Substitutions in an antibody Fv modelled against a C-deglycosylation enzyme beta subunit

The target was the beta subunit of a C-deglycosylation enzyme from Micrococcales, or possibly one domain of it.

Target sequence: MLASQIIEPGTLVATNDRVSVSVRMPWYRSLPLSSLTGIALSIDGVDVPRESITWKTTDGGSYLLDELAPRHDKWWFVLDSARIEGDLPDLPHGTEYEVHVHIGLHIPYLPVGEGFITIEEQDKKTMEMQMAL

Starting heavy (HC) and light (LC) chains, each numbered sequentially: VH: QVQLVQSGAEVKKPGSSVKVSCKASGYINKYSLAHWVRQAPGQGLEWMGWILKKFDLTQYNEKFKGRVTITADKSTSTAYMELSSLRSEDTAVYYCARVEGDIPYWGQGTTVTVSS VL: DIQMTQSPSSLSASVGDRVTITCKASQNVAFMLAWYQQKPGKAPKSLISSASNLDSGVPSRFSGSGSGTDFTLTISSLQPEDFATYFCQQDWTFVWTFGQGTKVEIK

The two are predicted to dock like this:
Amino acid sequence: MLASQIIEPGTLVATNDRVSVSVRMPWYRSLPLSSLTGIALSIDGVDVPRESITWKTTDGGSYLLDELAPRHDKWWFVLDSARIEGDLPDLPHGTEYEVHVHIGLHIPYLPVGEGFITIEEQDKKTMEMQMAL
Amino acid sequence: QVQLVQSGAEVKKPGSSVKVSCKASGYINKYSLAHWVRQAPGQGLEWMGWILKKFDLTQYNEKFKGRVTITADKSTSTAYMELSSLRSEDTAVYYCARVEGDIPYWGQGTTVTVSS
Amino acid sequence: DIQMTQSPSSLSASVGDRVTITCKASQNVAFMLAWYQQKPGKAPKSLISSASNLDSGVPSRFSGSGSGTDFTLTISSLQPEDFATYFCQQDWTFVWTFGQGTKVEIK
Repeated sequence: MLASQIIEPGTLVATNDRVSVSVRMPWYRSLPLSSLTGIALSIDGVDVPRESITWKTTDGGSYLLDELAPRHDKWWFVLDSARIEGDLPDLPHGTEYEVHVHIGLHIPYLPVGEGFITIEEQDKKTMEMQMAL
Repeated sequence: QVQLVQSGAEVKKPGSSVKVSCKASGYINKYSLAHWVRQAPGQGLEWMGWILKKFDLTQYNEKFKGRVTITADKSTSTAYMELSSLRSEDTAVYYCARVEGDIPYWGQGTTVTVSS
Repeated sequence: DIQMTQSPSSLSASVGDRVTITCKASQNVAFMLAWYQQKPGKAPKSLISSASNLDSGVPSRFSGSGSGTDFTLTISSLQPEDFATYFCQQDWTFVWTFGQGTKVEIK
């Protein structure tokens, strides 16, 4: 099975009862943040509450998931990583965890019948929890 | 690094069909679209259509009125464009193109000459 | 369809000149605009993607700017190998449309 390249290895961080990981674009080109749907994060099978999840862009932007739909003006570039961060009780560093990310994308201008395609992508990677320095 | 290699030049009579191939090498995103574009002598670039093989979706330029068919073979990473009911106005260089990581990649072109 | 209009359709310039080509879209295409160079008998060569991103192996004298409807390709100091035709192209709607081209000729 060819592994997905969504989760960036070595980017799992926990601090102040929040966990975060870096993700790369699974689509072939850059998309606006308004395209993002179905975002989920879990660590060793423990779901990060959806309402706590923020999407962080390299320019310093931070968006709750419910804030993404109108953001046609902000983009997730194919060359940039984004961070998914949310609530989880602090976990020990130096131990490996299985990170599971789910990302849904509405693809604008790709008509399918009377609507537009939504793609659903997942990735799982085991990695060490890094120190937040 | 995507490379697109197209089939060789063709000379066709009016009323016949031509099928041009485009083989991709290098990494191709599973959602990649293959586009076909043509250029008549001394003219600009004219988009013909695309295929997204993952979902078996196509879209064609209405100018061709059902004369164009675009297909793909995932196992060989090859896209095909077939143009039927050829006319002398269809004499052009035919290109395939793909976008990967926001970067467009083009095949070398296939010259199709339609003459009696 | 989104119409792409280039200016000028042709120009004459000398080696070392600064050359500016503009491209206007009939609708907002955000930054989904590419610039190509084409020499006779050759496929288009990608220079700029996403309006301003210089493609790998393209000399730094090429630059792109703009977003929305108004875009510019600039060659800061024209070289002998830059005499070619240049096209803009939008990829916003997946129905690709191209500018009519700008021929850059030696003076």

All structures and binding changes described here were computational predictions, not experimental observations.

Design 1. With HC tyrosine 31 to tryptophan, LC phenylalanine 31 to lysine and LC phenylalanine 94 to glycine, the variant was predicted to bind worse than its parent, the starting design. HC Trp31 still lay against target Trp27 and Ile119 but lacked the tyrosine's hydrogen bond to Glu121. LC Lys31 only grazed target Trp75 and Phe77, and LC Gly94 gave up packing with target Arg29, Ile107 and Leu110. Removing two aromatic rings probably left nonpolar surface uncovered. The parent was retained.

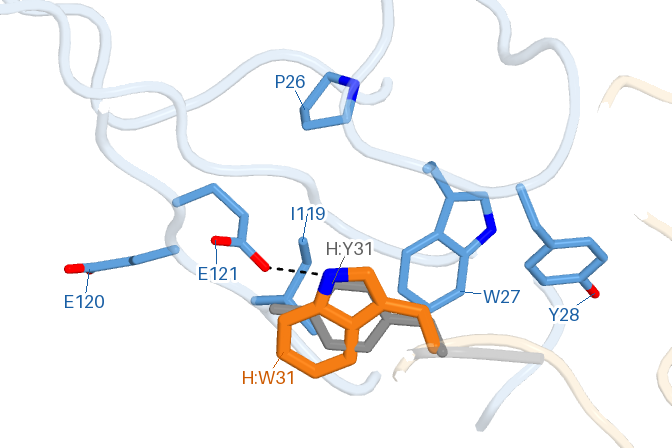
HC tyrosine 31 to tryptophan near target Trp27, Ile119 and Glu121, with the old side chain gray, the new one orange and target residues blue. Only one of the repeated predictions is pictured each time, with dashes for its possible hydrogen bonds; a bond that most other predictions lack is treated as absent in the text.

Design 2. HC glutamate 100 to glutamine, HC glycine 101 to leucine and LC alanine 30 to glycine together improved predicted binding. In the third HC loop, Leu101 kept the backbone hydrogen bond to target Tyr28 and added a nonpolar contact with Val78, a plausible source of the gain. HC Gln100 and LC Gly30 remained marginal to the interface. This design became the parent.

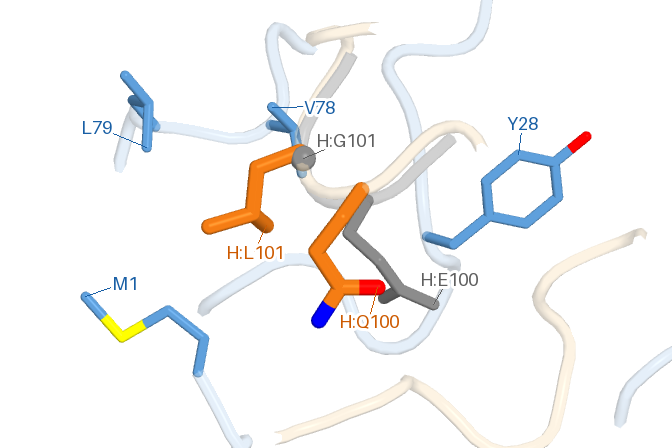
HC glycine 101 to leucine and glutamate 100 to glutamine near target Tyr28, Val78 and Leu79.

Design 3. Introducing HC lysine 30 to threonine, HC leucine 52 to isoleucine and LC tryptophan 92 to tyrosine left predicted binding about level with the parent. HC Thr30 lost the salt bridge to target Glu121, and HC position 52 stayed peripheral. LC Tyr92 retained target Trp75 and Tyr109 but lost Pro32, Pro108 and a backbone hydrogen bond to Arg29. These losses apparently cost little, and the parent was kept.

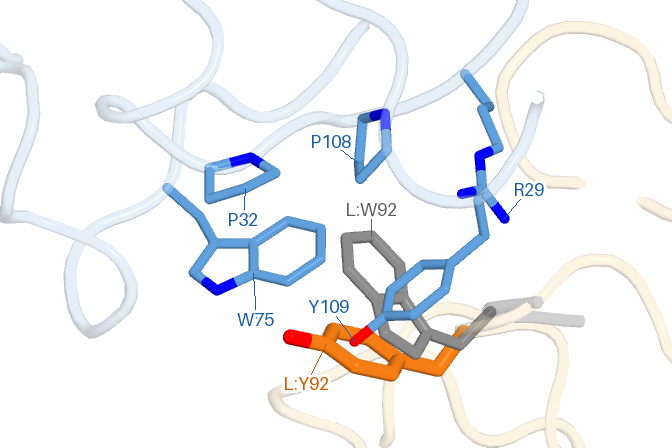
LC tryptophan 92 to tyrosine among target Arg29, Pro32, Trp75, Pro108 and Tyr109.

Design 4. Placed in the parent, LC asparagine 53 to arginine, tryptophan 92 to tyrosine and threonine 93 to asparagine strengthened modelled binding. LC Arg53 reached target Leu79, where asparagine had made no stable contact. LC Tyr92 this time preserved the backbone hydrogen bond to target Arg29, and LC Asn93 lay against target Tyr109 as threonine had. The long arginine side chain may have helped by extending the interface, although it was not tested alone. All three substitutions were carried forward.

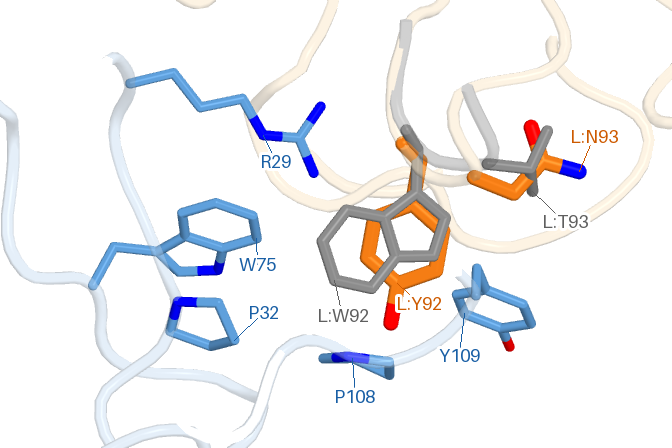
LC tryptophan 92 to tyrosine and threonine 93 to asparagine near target Arg29, Trp75 and Tyr109.

Design 5. HC tyrosine 31 to asparagine, leucine 33 to valine and aspartate 102 to tryptophan gave what was likely a far poorer binder. The complex could not be modelled reliably, so the new contacts were unknown. In the parent, which was retained, HC Tyr31 covered target Trp27 and Ile119, HC Leu33 met target Tyr28, and HC Asp102 hydrogen-bonded to target Ser30. A bulky indole would be unlikely to reproduce the aspartate's polar fit.

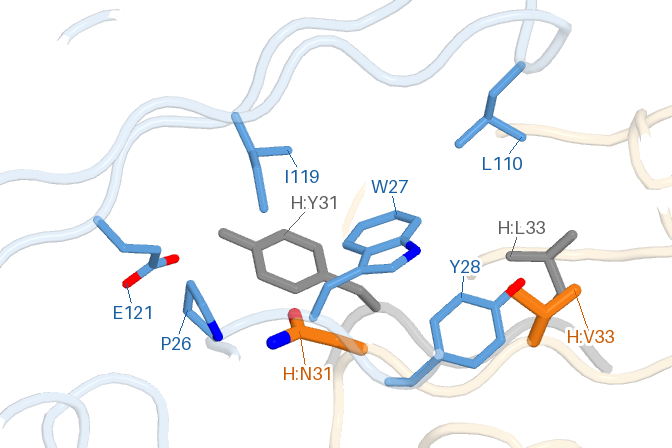
HC tyrosine 31 to asparagine and leucine 33 to valine, overlaid on the parent's pose near target Trp27, Tyr28 and Ile119.

Design 6. For LC glycine 30 to alanine, methionine 32 to leucine and valine 95 to alanine, computed affinity fell behind the parent's. LC Ala30 gained contact with target Trp75, but LC Leu32 kept only Trp75 and lost Arg29. LC position 95 stayed clear of the target. Flexible, unbranched methionine may have spanned the two target residues more easily. The design was set aside.

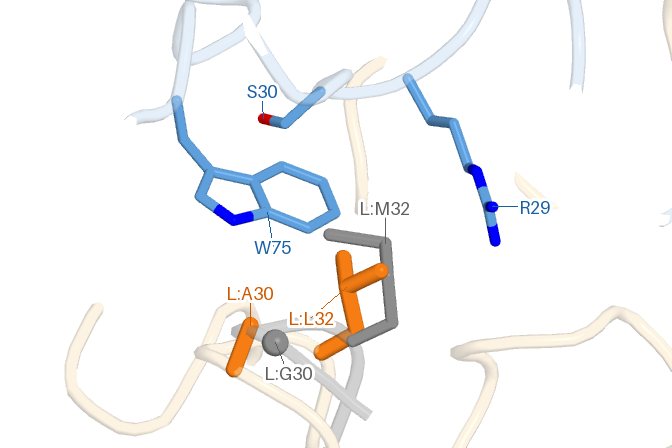
LC methionine 32 to leucine and glycine 30 to alanine beside target Arg29, Ser30 and Trp75.

Design 7. The variant carrying HC leucine 57 to valine, LC arginine 53 to aspartate and LC tyrosine 92 to arginine was predicted to bind worse than the parent. The short LC Asp53 no longer reached target Leu79. LC Arg92 kept its backbone hydrogen bond and its contact with target Tyr109 but lost Trp75, suggesting that an aromatic ring fitted better there. HC Val57 was peripheral. The parent was unchanged.

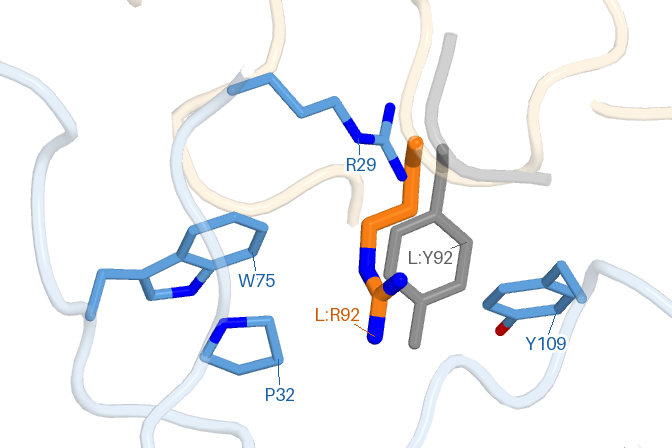
LC tyrosine 92 to arginine near target Arg29, Trp75 and Tyr109.

Design 8. HC valine 99 to arginine, LC arginine 53 to methionine and LC phenylalanine 94 to methionine greatly impaired predicted binding. LC Met53 preserved contact with target Leu79. HC Arg99 added contact with target Arg29, possibly an unfavorable pairing of like charges. LC Met94 lost target Arg29 and Ile107, while LC Tyr92 and Asn93 came away from target Tyr109, so the phenyl ring may have supported the whole third LC loop. None of these substitutions was kept.

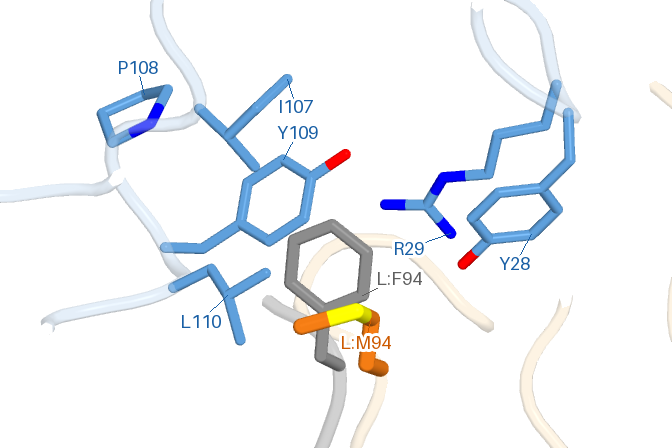
LC phenylalanine 94 to methionine near target Arg29, Ile107, Tyr109 and Leu110.

Design 9. Introducing HC glutamine 100 to leucine, HC aspartate 102 to histidine and LC valine 29 to tyrosine produced a much weaker predicted binder. No trustworthy binding geometry emerged. HC Gln100 and LC Val29 had only skimmed the target, which made loss of the HC Asp102 hydrogen bonds a likely cause, as in design 5. Distortion of the loops by the other substitutions could not be excluded. The parent was retained.

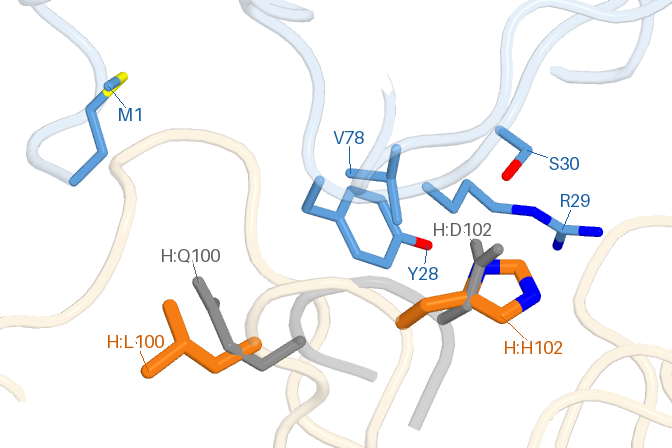
HC aspartate 102 to histidine and glutamine 100 to leucine near target Tyr28, Arg29, Ser30 and Val78.

Design 10. Applied to the parent, HC leucine 57 to isoleucine, LC tyrosine 92 to arginine and LC phenylalanine 94 to leucine sharply reduced modelled binding. LC Arg92 held only its backbone hydrogen bond to target Arg29. LC Leu94, like methionine before it, missed target Arg29 and Ile107, so hydrophobicity alone seemed insufficient at that position. HC Ile57 merely brushed target Ile117. The design was discarded.

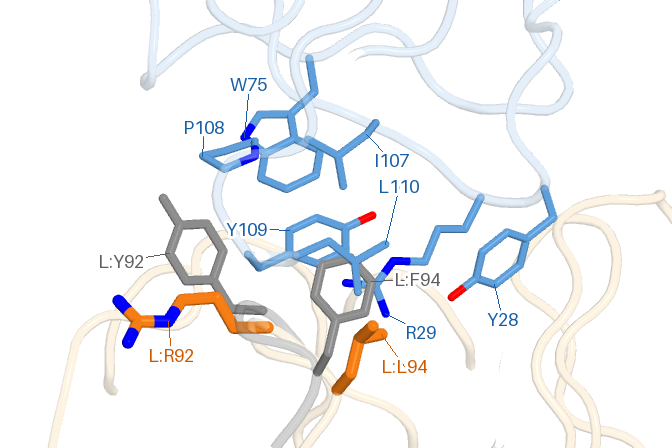
LC phenylalanine 94 to leucine and tyrosine 92 to arginine near target Arg29, Trp75, Ile107 and Tyr109.

Design 11. HC serine 32 to isoleucine, LC phenylalanine 31 to isoleucine and LC tyrosine 92 to lysine made a probably much poorer binder. LC Ile31 still met target Trp75 and Phe77, and HC Ile32 lost only a faint contact with target Tyr28. LC Lys92, however, made no lasting contact with target Arg29, Trp75 or Tyr109, again suggesting that a flexible cation could not replace the ring. The parent was kept.

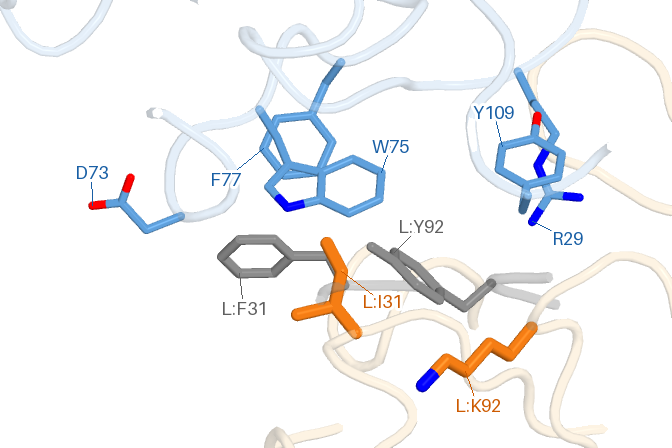
LC phenylalanine 31 to isoleucine and tyrosine 92 to lysine near target Arg29, Trp75, Phe77 and Tyr109.

Design 12. With HC leucine 57 to histidine, LC glycine 30 to serine and LC serine 50 to tyrosine, computed affinity came out far behind the parent's. HC His57 gained target Leu110, LC Ser30 stayed peripheral, and LC Tyr50 hydrogen-bonded to target Ser30 and lay against Phe77. However, LC Phe31 lost target Trp75 and Phe77, and HC Leu101 lost a contact with target Leu79. The larger tyrosine may have displaced established packing. The design was not carried forward.

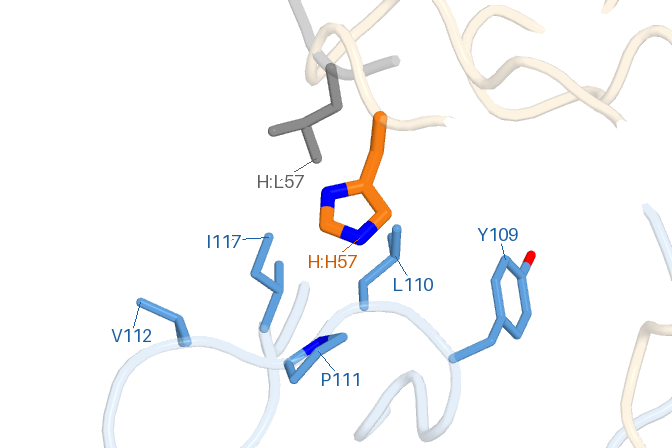
HC leucine 57 to histidine near target Leu110, Pro111, Val112 and Ile117.

Design 13. The variant with HC asparagine 29 to phenylalanine, lysine 54 to asparagine and leucine 57 to isoleucine was predicted to bind better than the parent. HC Phe29 extended a contact with target Tyr28 to Met1 and Trp27, HC Ile57 settled against target Pro111, and HC position 54 remained outside the interface. HC Tyr31 traded packing with target Trp27 for a backbone hydrogen bond to it. The added nonpolar contact apparently outweighed the loss of the polar links from HC Lys30 and Tyr31 to target Glu121. This design became the parent.

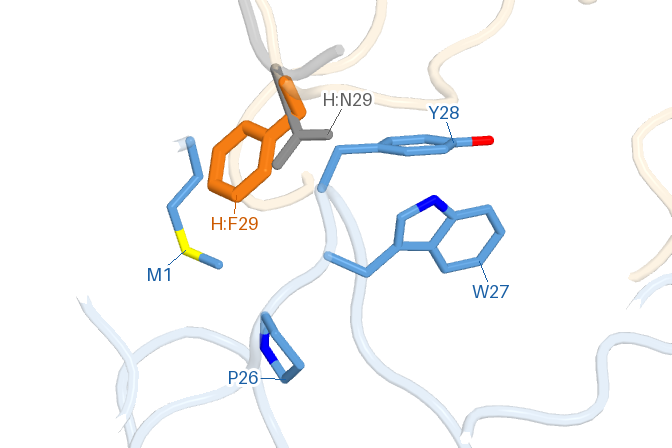
HC asparagine 29 to phenylalanine beside target Met1, Pro26, Trp27 and Tyr28.

Design 14. HC tyrosine 31 to tryptophan, HC serine 32 to glycine and LC aspartate 91 to valine severely weakened predicted binding. Polar links to target Glu121 returned, and LC Val91 kept the backbone hydrogen bond to target Arg29. However, HC Trp31 lacked the backbone hydrogen bond to target Trp27, HC Gly32 loosened from target Tyr28, and packing with target Tyr109 and Pro111 diminished. Removing a negative charge near target Arg29 may also have contributed. The parent was retained.

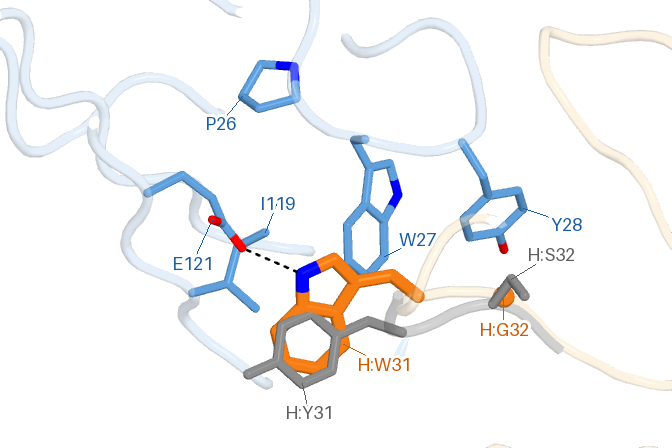
HC tyrosine 31 to tryptophan and serine 32 to glycine near target Trp27, Tyr28, Ile119 and Glu121.

Design 13, which accumulated the substitutions of designs 2 and 4, was the best overall. Its complex was modelled confidently, and it was predicted to bind far better than the starting design.

Final sequence: VH: QVQLVQSGAEVKKPGSSVKVSCKASGYIFKYSLAHWVRQAPGQGLEWMGWILKNFDITQYNEKFKGRVTITADKSTSTAYMELSSLRSEDTAVYYCARVQLDIPYWGQGTTVTVSS VL: DIQMTQSPSSLSASVGDRVTITCKASQNVGFMLAWYQQKPGKAPKSLISSASRLDSGVPSRFSGSGSGTDFTLTISSLQPEDFATYFCQQDYNFVWTFGQGTKVEIK

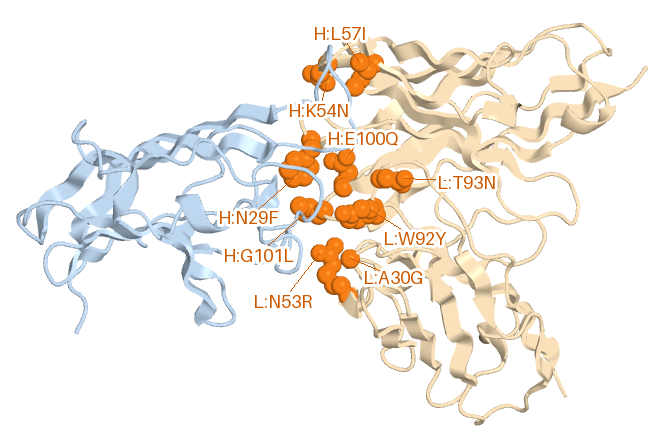
The final complex, with the target pale blue, the binder pale orange and side chains differing from the start shown as orange spheres.

Because substitutions were always combined, individual preferences remained inferences. The predictions favored a binder that enclosed the target loop from Trp27 to Ser30. Target Tyr28 was met by an aromatic residue at HC 29, aliphatic residues at HC 33 and 99, and the backbone of HC 101 and 102, while HC Asp102 hydrogen-bonded to target Ser30. Target Arg29 was held by the backbone of LC 91 and 92 and flanked by LC Met32 and Phe94. Around this center, the models favored aromatic rings at HC 31 and LC 31, 92 and 94, covering target Ile119, Trp75, Phe77 and Tyr109. They also favored leucine at HC 101 for target Val78, isoleucine at HC 57 for target Pro111, and a long side chain at LC 53 for target Leu79. Polar links to target Glu121 appeared dispensable. The predictions argued against replacing HC Asp102 with a ring, placing a cation at LC 92, removing the ring at LC 94, or adding bulk that disturbed existing packing.